# Mutating an antibody against a DUF3253 protein from Camelimonas

A tryptophan sits in a short helical stretch near the end of our target, a DUF3253 domain-containing protein from Camelimonas. It shares the binding site with several aspartates and proline-bearing loops. The binder is an antibody Fv, made of heavy and light variable domains. The structures here are computed, and every effect on binding is a prediction drawn from them, not a measurement.

The target, possibly one domain of a larger protein: MQRRRGVGVHLGLEEAARALLRAAGEGELVDPAVIARAVGGEKPEGWGPLMQPLRLALVKLAHDGSVIIYRKGTPADPDTFRGLYKVGRGPNFDVWEI

The starting antibody: VH: EVKLLESGGGLVQPGGSQKLSCAASGFTFSTYILSWVRQAPGKGLEWIGEINTDGSKSNYTPSLKDKFIISRDNAKNTLYLQMSKVRSEDTALYYCARTHMFAMDYWGQGTTLTVSS VL: DIVMTQAAFSNPVTLGTSASISCRSSKSVLEINGTQYLYWYLQKPGQSPQLLIYQGPNRFSGVPDRFSSSGSGTDFTLRISRVEAEDVGVYYCAQLVKGRFTFGGGTKLEIK

Backbone model:
């Protein structure tokens, strides 16, 4: 049984992020809304509220180097970035699994 | 101002154990990966390993992973290196370093471990 | 295993001229979306290492623009224009792959 993550009762925002980044492959960027829809469904009422908790989860993953936050194709500092972003695998992706 | 200060070095007998500390200040300790690097006398830099932000996981140079344990106490802003069964080749200057954006950007002054014969 | 190779000594240089320090990796340096995980560190005599260049050509905060890195794949060069006396020390290249840093053996910059 997967453990729920983020704000509220949503399962596994961090787990969904890892799964989608794993499926996309090294070097590929994923839109955070795609991750949110994987958890909250295709309707905006389901995935829209997940966007802020997902951002926090992705910032946590970025601090461990598991993901990289990208702005306009360039890596961004997880502590200061603003605006639209995508995420990709970081150099520590799957390093911390134990 | 980011500061890292190692301590706990000194003279140790072969086969002994030692625990090094690294006291950190000037940044939010719990959001950074931290690393240990050593430098044997007259030699280059050797990366030992790193620990993730909450201290739950570590990653080591494979030849060193059974000898060294990296830990951290985020409440005390302190990084540790536990060494066991030390040998003469473990004599070195031991540095801690902070990792930001995948770069070891700030380093301490180092603490020297000397393993006697 | 990855090996980073540097000559132990640079050719001695005259103050104010340029120096080049080479680094070769046994395998291509990790590149993700145009970011090369290659680094340069300087260790001045009696001091801790300091970061000069990170993730390819990027200079760390406070590093003068007379330091630059170029190269790709397995071959990289640190160029120092207008060498100053305080540039004396050992220069290490390094790479990050799968959570591990690997350092080169270091190259000592010598002034004539």
């Amino acid at each position: 049984m997967q453990r729920r993550r983020g704000v509220g009762v949503h399962l596994g925002l961090e787990e969904a992020a890892r799964a989608l980044l794993r499926a996309a492959g090294e070097g590929e960027l994923v839109d955070p809304a795609v991750i949110a829809r994987a958890v909250g469904g295709e309707k905006p009422e389901g995935w829209g509220p997940l966007m802020q908790p997902l951002r926090l989860a992705l910032v946590k993953l970025a601090h461990d180097g598991s993901v990289i936050i990208y702005r306009k194709g360039t890596p961004a500092d997880p502590d200061t970035f603003r605006g639209l972003y995508k995420v990709g695998r970081g150099p520590n992706f799957d390093v911390w699994e134990i | 101002e980011v500061k890292l200060l190692e301590s706990g070095g000194g003279l140790v007998q072969p086969g002994g154990s030692q625990k090094l500390s690294c006291a950190a200040s000037g940044f939010t300790f719990s959001t950074y990966i931290l690393s240990w690097v050593r430098q044997a006398p007259g030699k280059g830099l050797e990366w030992i390993g790193e620990i993730n932000t909450d201290g739950s996981k570590s990653n080591y140079t494979p030849s060193l992973k059974d000898k060294f344990i990296i830990s951290r106490d985020n409440a005390k802003n302190t990084l540790y290196l536990q060494m066991s069964k030390v040998r003469s080749e473990d004599t070195a200057l031991y540095y801690c370093a902070r990792t930001h954006m995948f770069a070891m950007d700030y380093w301490g002054q180092g603490t020297t471990l000397t393993v006697s014969s | 295993d990855i090996v980073m190779t540097q000559a132990a000594f640079s050719n001695p240089v005259t103050l104010g001229t340029s120096a080049s320090i080479s680094c070769r990796s046994s395998k291509s340096v990790l590149e993700i979306n145009g970011t090369q995980y290659l680094y340069w560190y300087l260790q001045k005599p009696g001091q801790s290492p300091q970061l000069l260049i990170y993730q390819g050509p990027n200079r760390f905060s406070g590093v003068p623009d007379r330091f630059s890195s170029s190269g790709s794949g397995t071959d990289f060069t640190l160029r120092i224009s207008r060498v100053e006396a305080e540039d004396v020390g050992v220069y290490y290249c390094a790479q990050l792959v799968k959570g591990r840093f690997t350092f080169g053996g270091g190259t000592k910059l010598e002034i004539k």

Residues are numbered sequentially along each chain, not by an antibody scheme. Each mutant is built on the best design so far and compared with it.

## Heavy Met101Phe

Heavy Met101, in CDR-H3, rests against the target's Ala76 and Asp77. Phenylalanine replaces its flexible chain with a ring.

The Met101Phe form is predicted to grip the target just as tightly, and Met101 stays. The ring lies against the target's Pro75, Ala76 and Pro78, while neighboring heavy His100 loses its hydrogen bond to the target's Asp77. The nonpolar gain and polar loss may cancel.

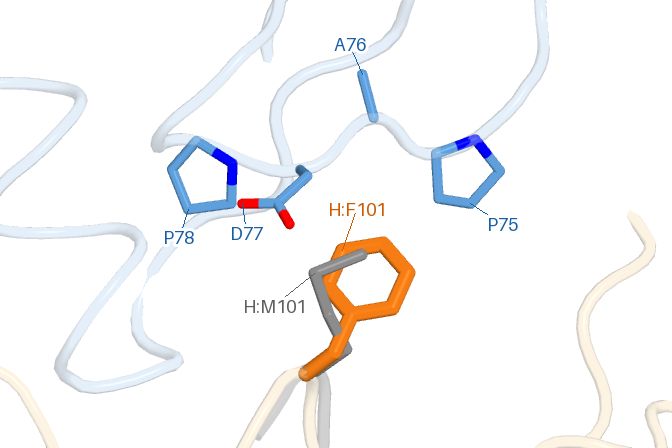
Heavy Met101Phe beside the target's Pro75, Ala76, Asp77 and Pro78, with the old side chain gray, the new one orange and target residues blue. Each close-up shows one of several predicted models, with close polar atoms joined by dashes; a bond that most other predictions lack is treated as absent in the text.

## Heavy Thr31Glu

Heavy Thr31, in CDR-H1, touches the target's His63. Glutamate adds length and a negative charge.

The predicted change in binding is a decrease, so Thr31 remains. Glu31 still reaches His63, but it also comes close to the target's Asp79. Repulsion between the two carboxylates is the likely cost.

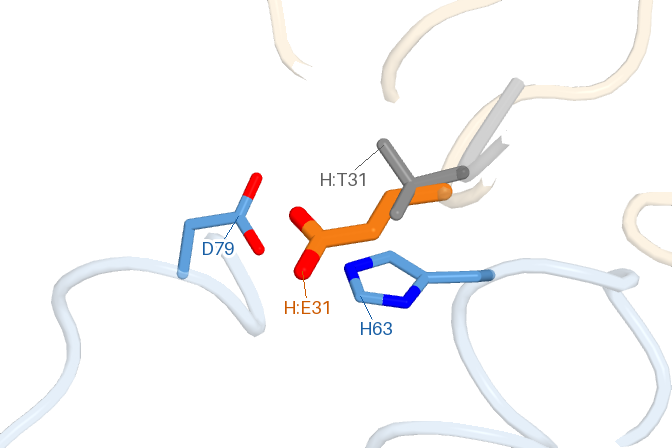
Heavy Thr31Glu with the target's His63 and Asp79.

## Heavy Met101Thr

This mutant replaces heavy Met101, which touches the target's Ala76 and Asp77, with a short, polar threonine.

The Met101Thr variant is expected to bind about as well and is not adopted. Thr101 makes no lasting contact with the target, and heavy His100 again loses its bond to Asp77. Apparently the starting design can spare these interactions.

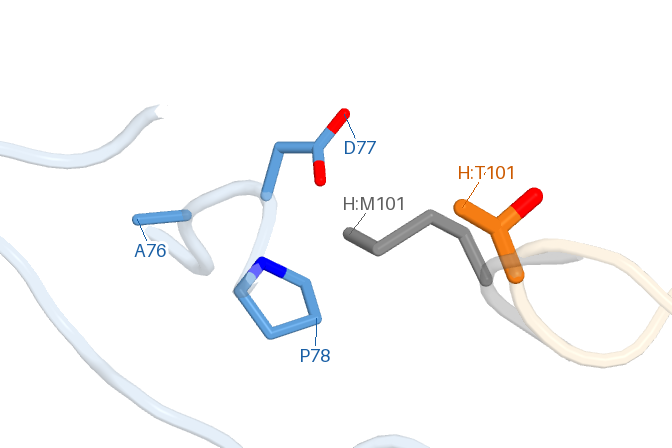
Heavy Met101Thr near the target's Ala76, Asp77 and Pro78.

## Heavy Lys57Val + light Leu96Phe

Heavy Lys57, in CDR-H2, lies along the target's Trp96 and Ile98 and hydrogen bonds to the tryptophan's backbone. Light Leu96, in CDR-L3, touches the target's Pro91.

Versus the best design so far, this mutant is predicted to be an equally good binder, and neither mutation is kept. Val57 retains only the contact with Trp96. Light Phe96 covers the target's Pro91 and Asn92, and light Lys98 gains a backbone-to-backbone hydrogen bond with Pro91. Light-chain gains may offset heavy-chain losses, or both may matter little.

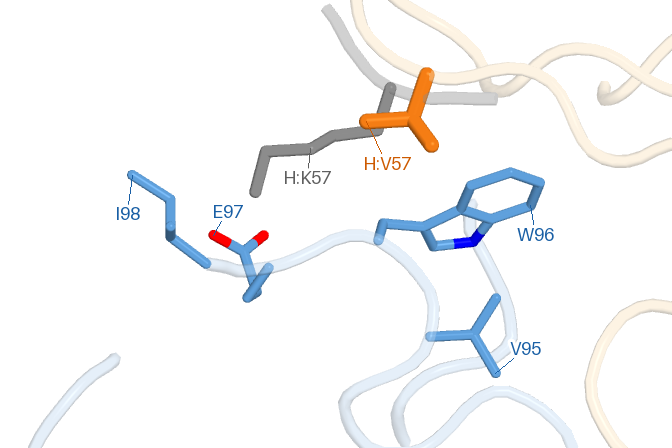
Heavy Lys57Val alongside the target's Val95, Trp96, Glu97 and Ile98.

## Heavy Ile33Trp + light Leu96Tyr

Heavy Ile33 sits against the target's Asp64 and Trp96, and light Leu96 against its Pro91. Both become aromatic residues that can donate a hydrogen bond.

This form is modeled to hold the target just as tightly, so the starting design stands. Heavy Trp33 keeps the old contacts and bonds to the backbone of the target's His63, while light Tyr96 bonds to its Asn92. Other gains include a salt bridge from heavy Lys57 to Asp64.

However, heavy Thr31 leaves His63, and heavy Glu50 and Asn52 leave Trp96. The larger rings seem to rearrange the interface without improving it.

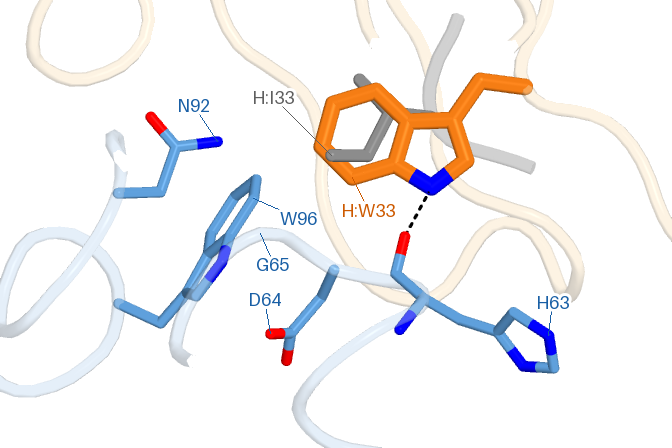
Heavy Ile33Trp among the target's His63, Asp64, Gly65, Asn92 and Trp96.

## Light Tyr37Leu

Light Tyr37, in CDR-L1, leans on the target's Pro91. Leucine is smaller and has no hydroxyl.

The predicted change in binding is a large increase, making this the best design so far. Leu37 still touches Pro91, and light Asn33 now reaches the target's Leu29. A smaller side chain may let the loop settle differently, but such modest contact changes hardly explain so large a gain.

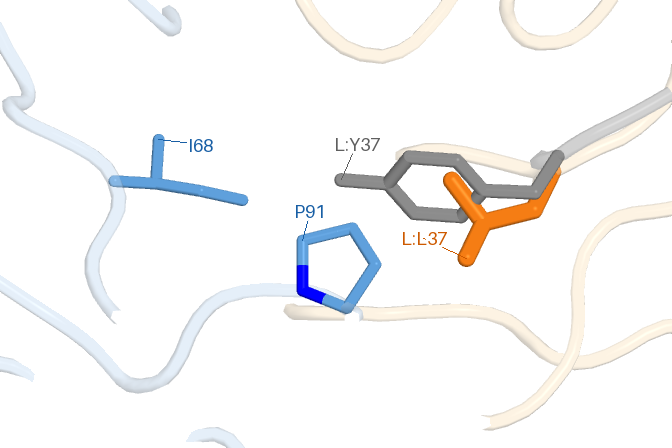
Light Tyr37Leu with the target's Ile68 and Pro91.

## Heavy Met101Ile

With light Leu37 in place, heavy Met101 spans the target's Pro75, Ala76 and Asp77. Isoleucine is similarly hydrophobic but branches near the backbone.

The Met101Ile variant is predicted to bind far worse and is dropped. Ile101 only grazes Asp77, suggesting that it lacks methionine's reach. Yet threonine, also short and branched, lost its contacts without penalty in the starting design. The position may matter more in this background, though the contacts do not settle the question.

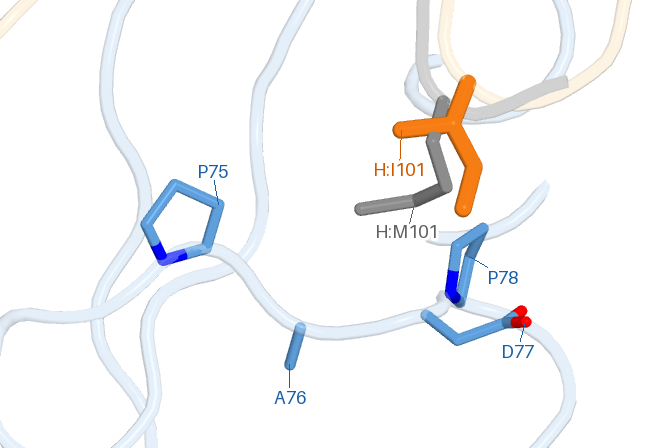
Heavy Met101Ile beside the target's Pro75, Ala76, Asp77 and Pro78.

## Heavy Met101Arg + light Phe101Trp

Here heavy Met101 again starts against the target's Pro75, Ala76 and Asp77. Light Phe101, in CDR-L3, has no consistent target contact.

Against the best design so far, this mutant is probably a much weaker binder, and both mutations are discarded. Heavy Arg101 merely brushes Ala76 and Asp77, forming no salt bridge, and light Trp101 stays off the target.

Heavy Asn52 gains a hydrogen bond to the target's Asp64, but heavy His100 loses its bond to Asp77, and heavy Lys57 approaches the target's like-charged Arg18. The scattered changes suggest a shifted fit, which either mutation could cause.

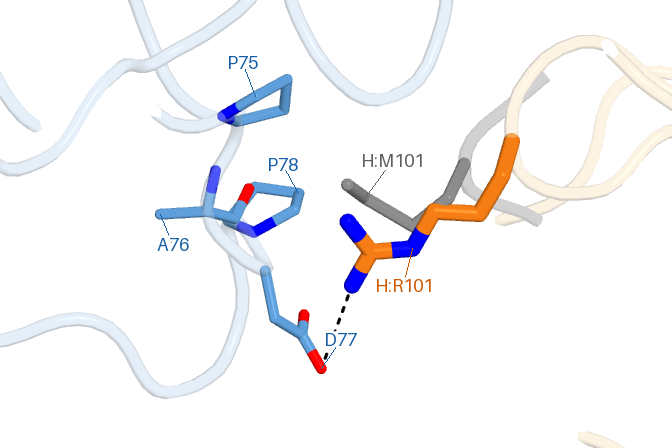
Heavy Met101Arg near the target's Pro75, Ala76, Asp77 and Pro78.

## Heavy Ser58Ala + Phe102Asn

Heavy Ser58, in CDR-H2, barely reaches the target's Trp96. Heavy Phe102, in CDR-H3, spreads over its Gly65, Ile68 and Pro91.

This form is predicted to grip the target more tightly, and both mutations carry forward. Ala58 remains marginal to Trp96, and Asn102 touches only Pro91. Less contact does not readily explain a gain. Removing the ring might relieve crowding, but neither mutation is tested alone.

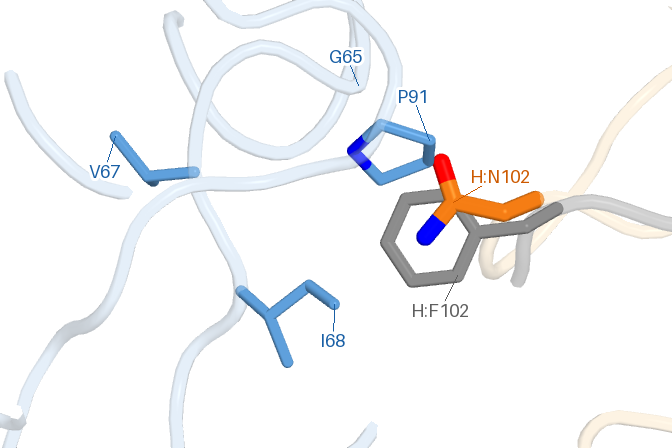
Heavy Phe102Asn with the target's Gly65, Val67, Ile68 and Pro91.

## Heavy Met101Pro + Asn102Leu

Heavy Met101 covers the target's Pro75, Ala76 and Asp77, and heavy Asn102 meets its Pro91. Both become residues with purely hydrocarbon side chains.

The computed effect on binding is a large decrease, and the pair is left behind. Pro101 touches only the target's Pro78, while Leu102 meets Ile68 as well as Pro91. Proline may constrain the loop unfavorably, or hydrophobic bulk at heavy position 102 may be unwelcome. This mutant cannot separate the two.

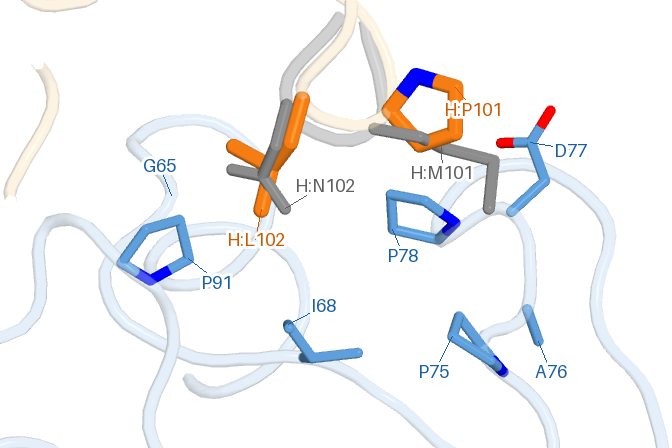
Heavy Met101Pro + Asn102Leu with the target's Gly65, Ile68, Pro75 through Pro78, and Pro91.

## Heavy Tyr32Lys + light Leu37Tyr

Heavy Tyr32, in CDR-H1, only skims the target's Asp79. Light Leu37, which touches the target's Pro91, returns to its original tyrosine.

The variant is predicted to bind better and becomes the best design so far. Heavy Lys32 forms a salt bridge with Asp79, and light Tyr37 keeps the Pro91 contact. Heavy Thr31 gains a backbone hydrogen bond to the target's His63, while light Leu30 and Ile32 meet its Pro91 and Gly90, respectively. Losses include a bond from heavy Glu50 to the target's Asn92.

The salt bridge is a plausible contributor, especially since an acid near Asp79 fared worse. Still, the mutations arrive together, and tyrosine may suit light position 37 better now that the heavy chain has changed.

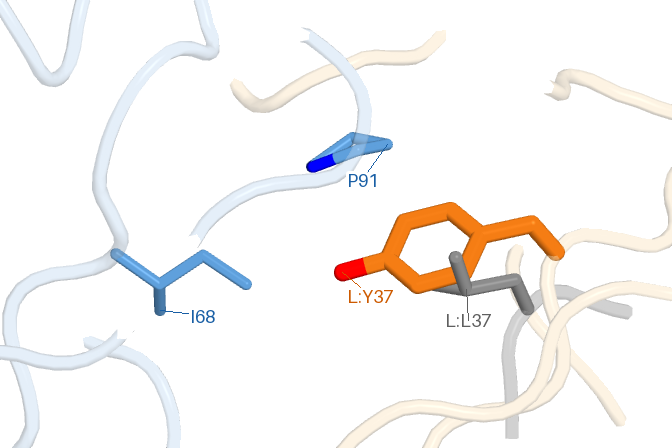
Light Leu37Tyr beside the target's Ile68 and Pro91.

## Heavy Asn52Arg

Heavy Asn52, in CDR-H2, rests on the target's Trp96. Arginine brings a longer reach and a positive charge.

Compared with the best design so far, Asn52Arg is probably an equally good binder, so Asn52 stays. Arg52 keeps the Trp96 contact and forms a salt bridge with the target's Asp64, but also nears its Arg18. Attraction and repulsion plausibly balance.

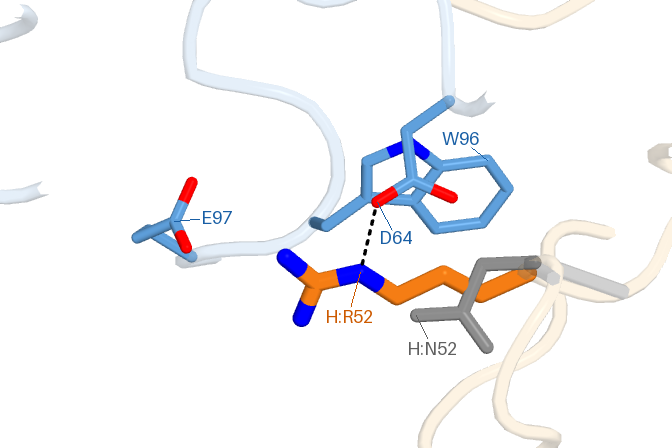
Heavy Asn52Arg with the target's Asp64, Trp96 and Glu97.

## Light Asn33Arg

Light Asn33, in CDR-L1, now touches the target's Tyr70.

The Asn33Arg form is expected to grip the target just as tightly and is not retained. Arg33 keeps Tyr70, extends to the target's Gly27 and Leu29, and hydrogen bonds to the Gly27 backbone. These additions may only repay the cost of ordering a long, well-hydrated side chain.

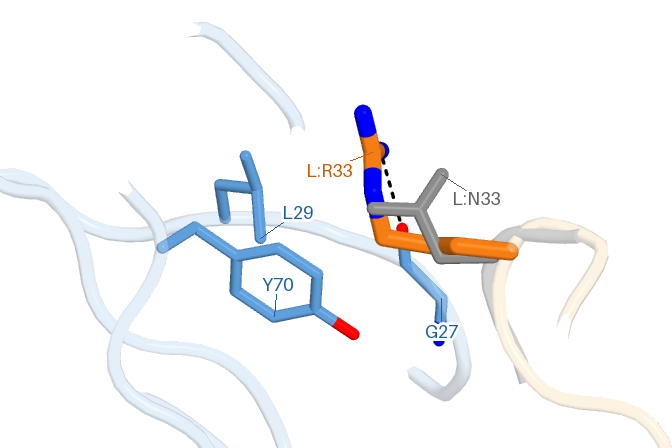
Light Asn33Arg with the target's Gly27, Leu29 and Tyr70.

## Light Lys98Arg

Light Lys98, in CDR-L3, makes only glancing contact with the target's Pro91 and Val95.

No change in binding is predicted for Lys98Arg, and the lysine remains. Arginine keeps the charge and sits just as loosely by the same residues, so the target probably senses little difference.

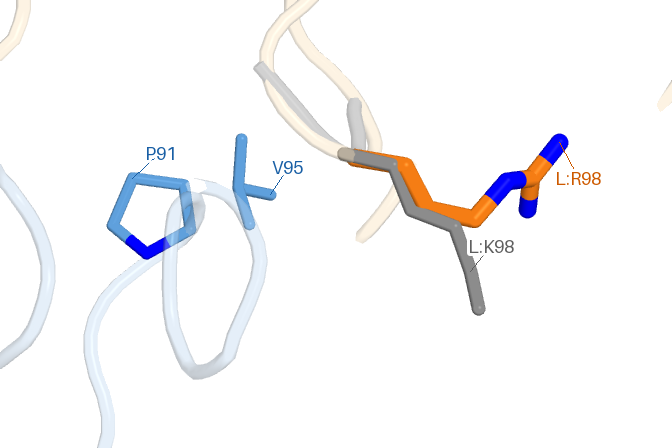
Light Lys98Arg near the target's Pro91 and Val95.

## Heavy Thr53Lys + Asn102Gly

Heavy Thr53, in CDR-H2, nestles against the target's His63 and Asp64, hydrogen bonding to the aspartate through both backbone and side chain. Heavy Asn102 touches the target's Pro91.

This variant is predicted to bind far worse and is set aside. Modeling yields no reliable bound arrangement, so new contacts cannot be described. Lysine may disrupt threonine's close fit, and glycine may loosen CDR-H3, but neither can be singled out.

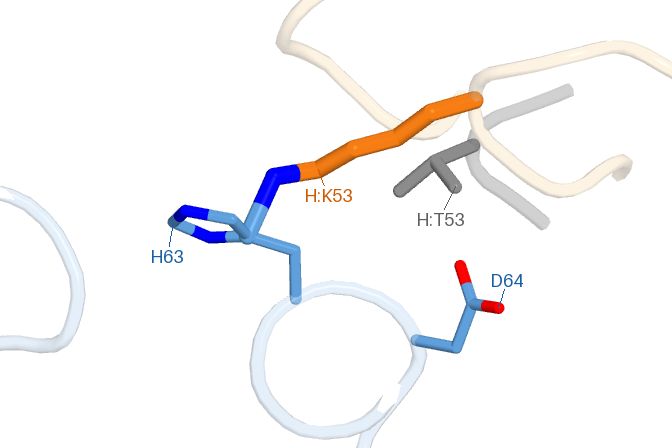
Heavy Thr53Lys with the target's His63 and Asp64.

## The resulting antibody

The best design overall comes from the heavy Tyr32Lys + light Leu37Tyr mutant. It differs from the start by heavy Tyr32Lys + Ser58Ala + Phe102Asn, with the light chain back to its original sequence. It is predicted to bind far better than the start, with a confidently modeled interface.

Its sequence: VH: EVKLLESGGGLVQPGGSQKLSCAASGFTFSTKILSWVRQAPGKGLEWIGEINTDGSKANYTPSLKDKFIISRDNAKNTLYLQMSKVRSEDTALYYCARTHMNAMDYWGQGTTLTVSS VL: DIVMTQAAFSNPVTLGTSASISCRSSKSVLEINGTQYLYWYLQKPGQSPQLLIYQGPNRFSGVPDRFSSSGSGTDFTLRISRVEAEDVGVYYCAQLVKGRFTFGGGTKLEIK

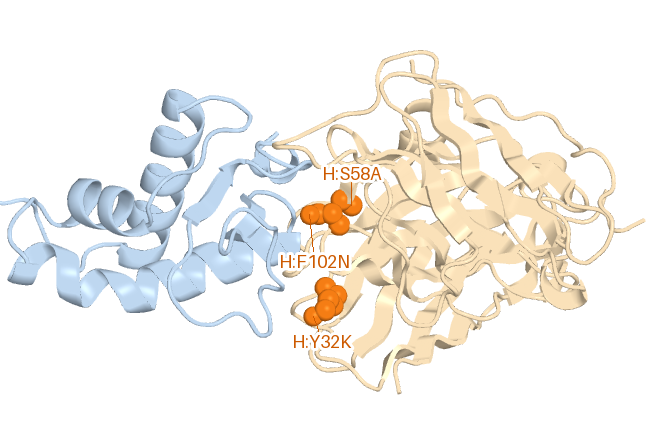
The whole final complex, with the target pale blue, the binder pale orange and the side chains that differ from the start as orange spheres.

## What this target wants

The predictions favor a design that surrounds the target's Trp96 with heavy Ile33, Glu50, Asn52, Lys57 and Asn59, and offers its Asp64 a compact hydrogen bond donor in heavy Thr53. Near the target's Asp79, they favor lysine at heavy position 32, though it was never tested alone, and disfavor an acid at heavy position 31.

Along the target's Ala76 to Pro78, flexible heavy Met101 is the safest choice, beside heavy His100 bonding to Asp77. Avoid isoleucine at heavy position 101, and be wary of arginine and proline, which appeared only in losing pairs.

The target's Pro91 sits among nonpolar surfaces from light Leu30, Ile32, Tyr37 and Leu96, with modestly sized, polar heavy Asn102 alongside. Leucine and tyrosine each appear in improved designs at light position 37, so the choice seems to depend on context. Extra aromatic bulk, or arginines that simply add contacts, bring no predicted gain.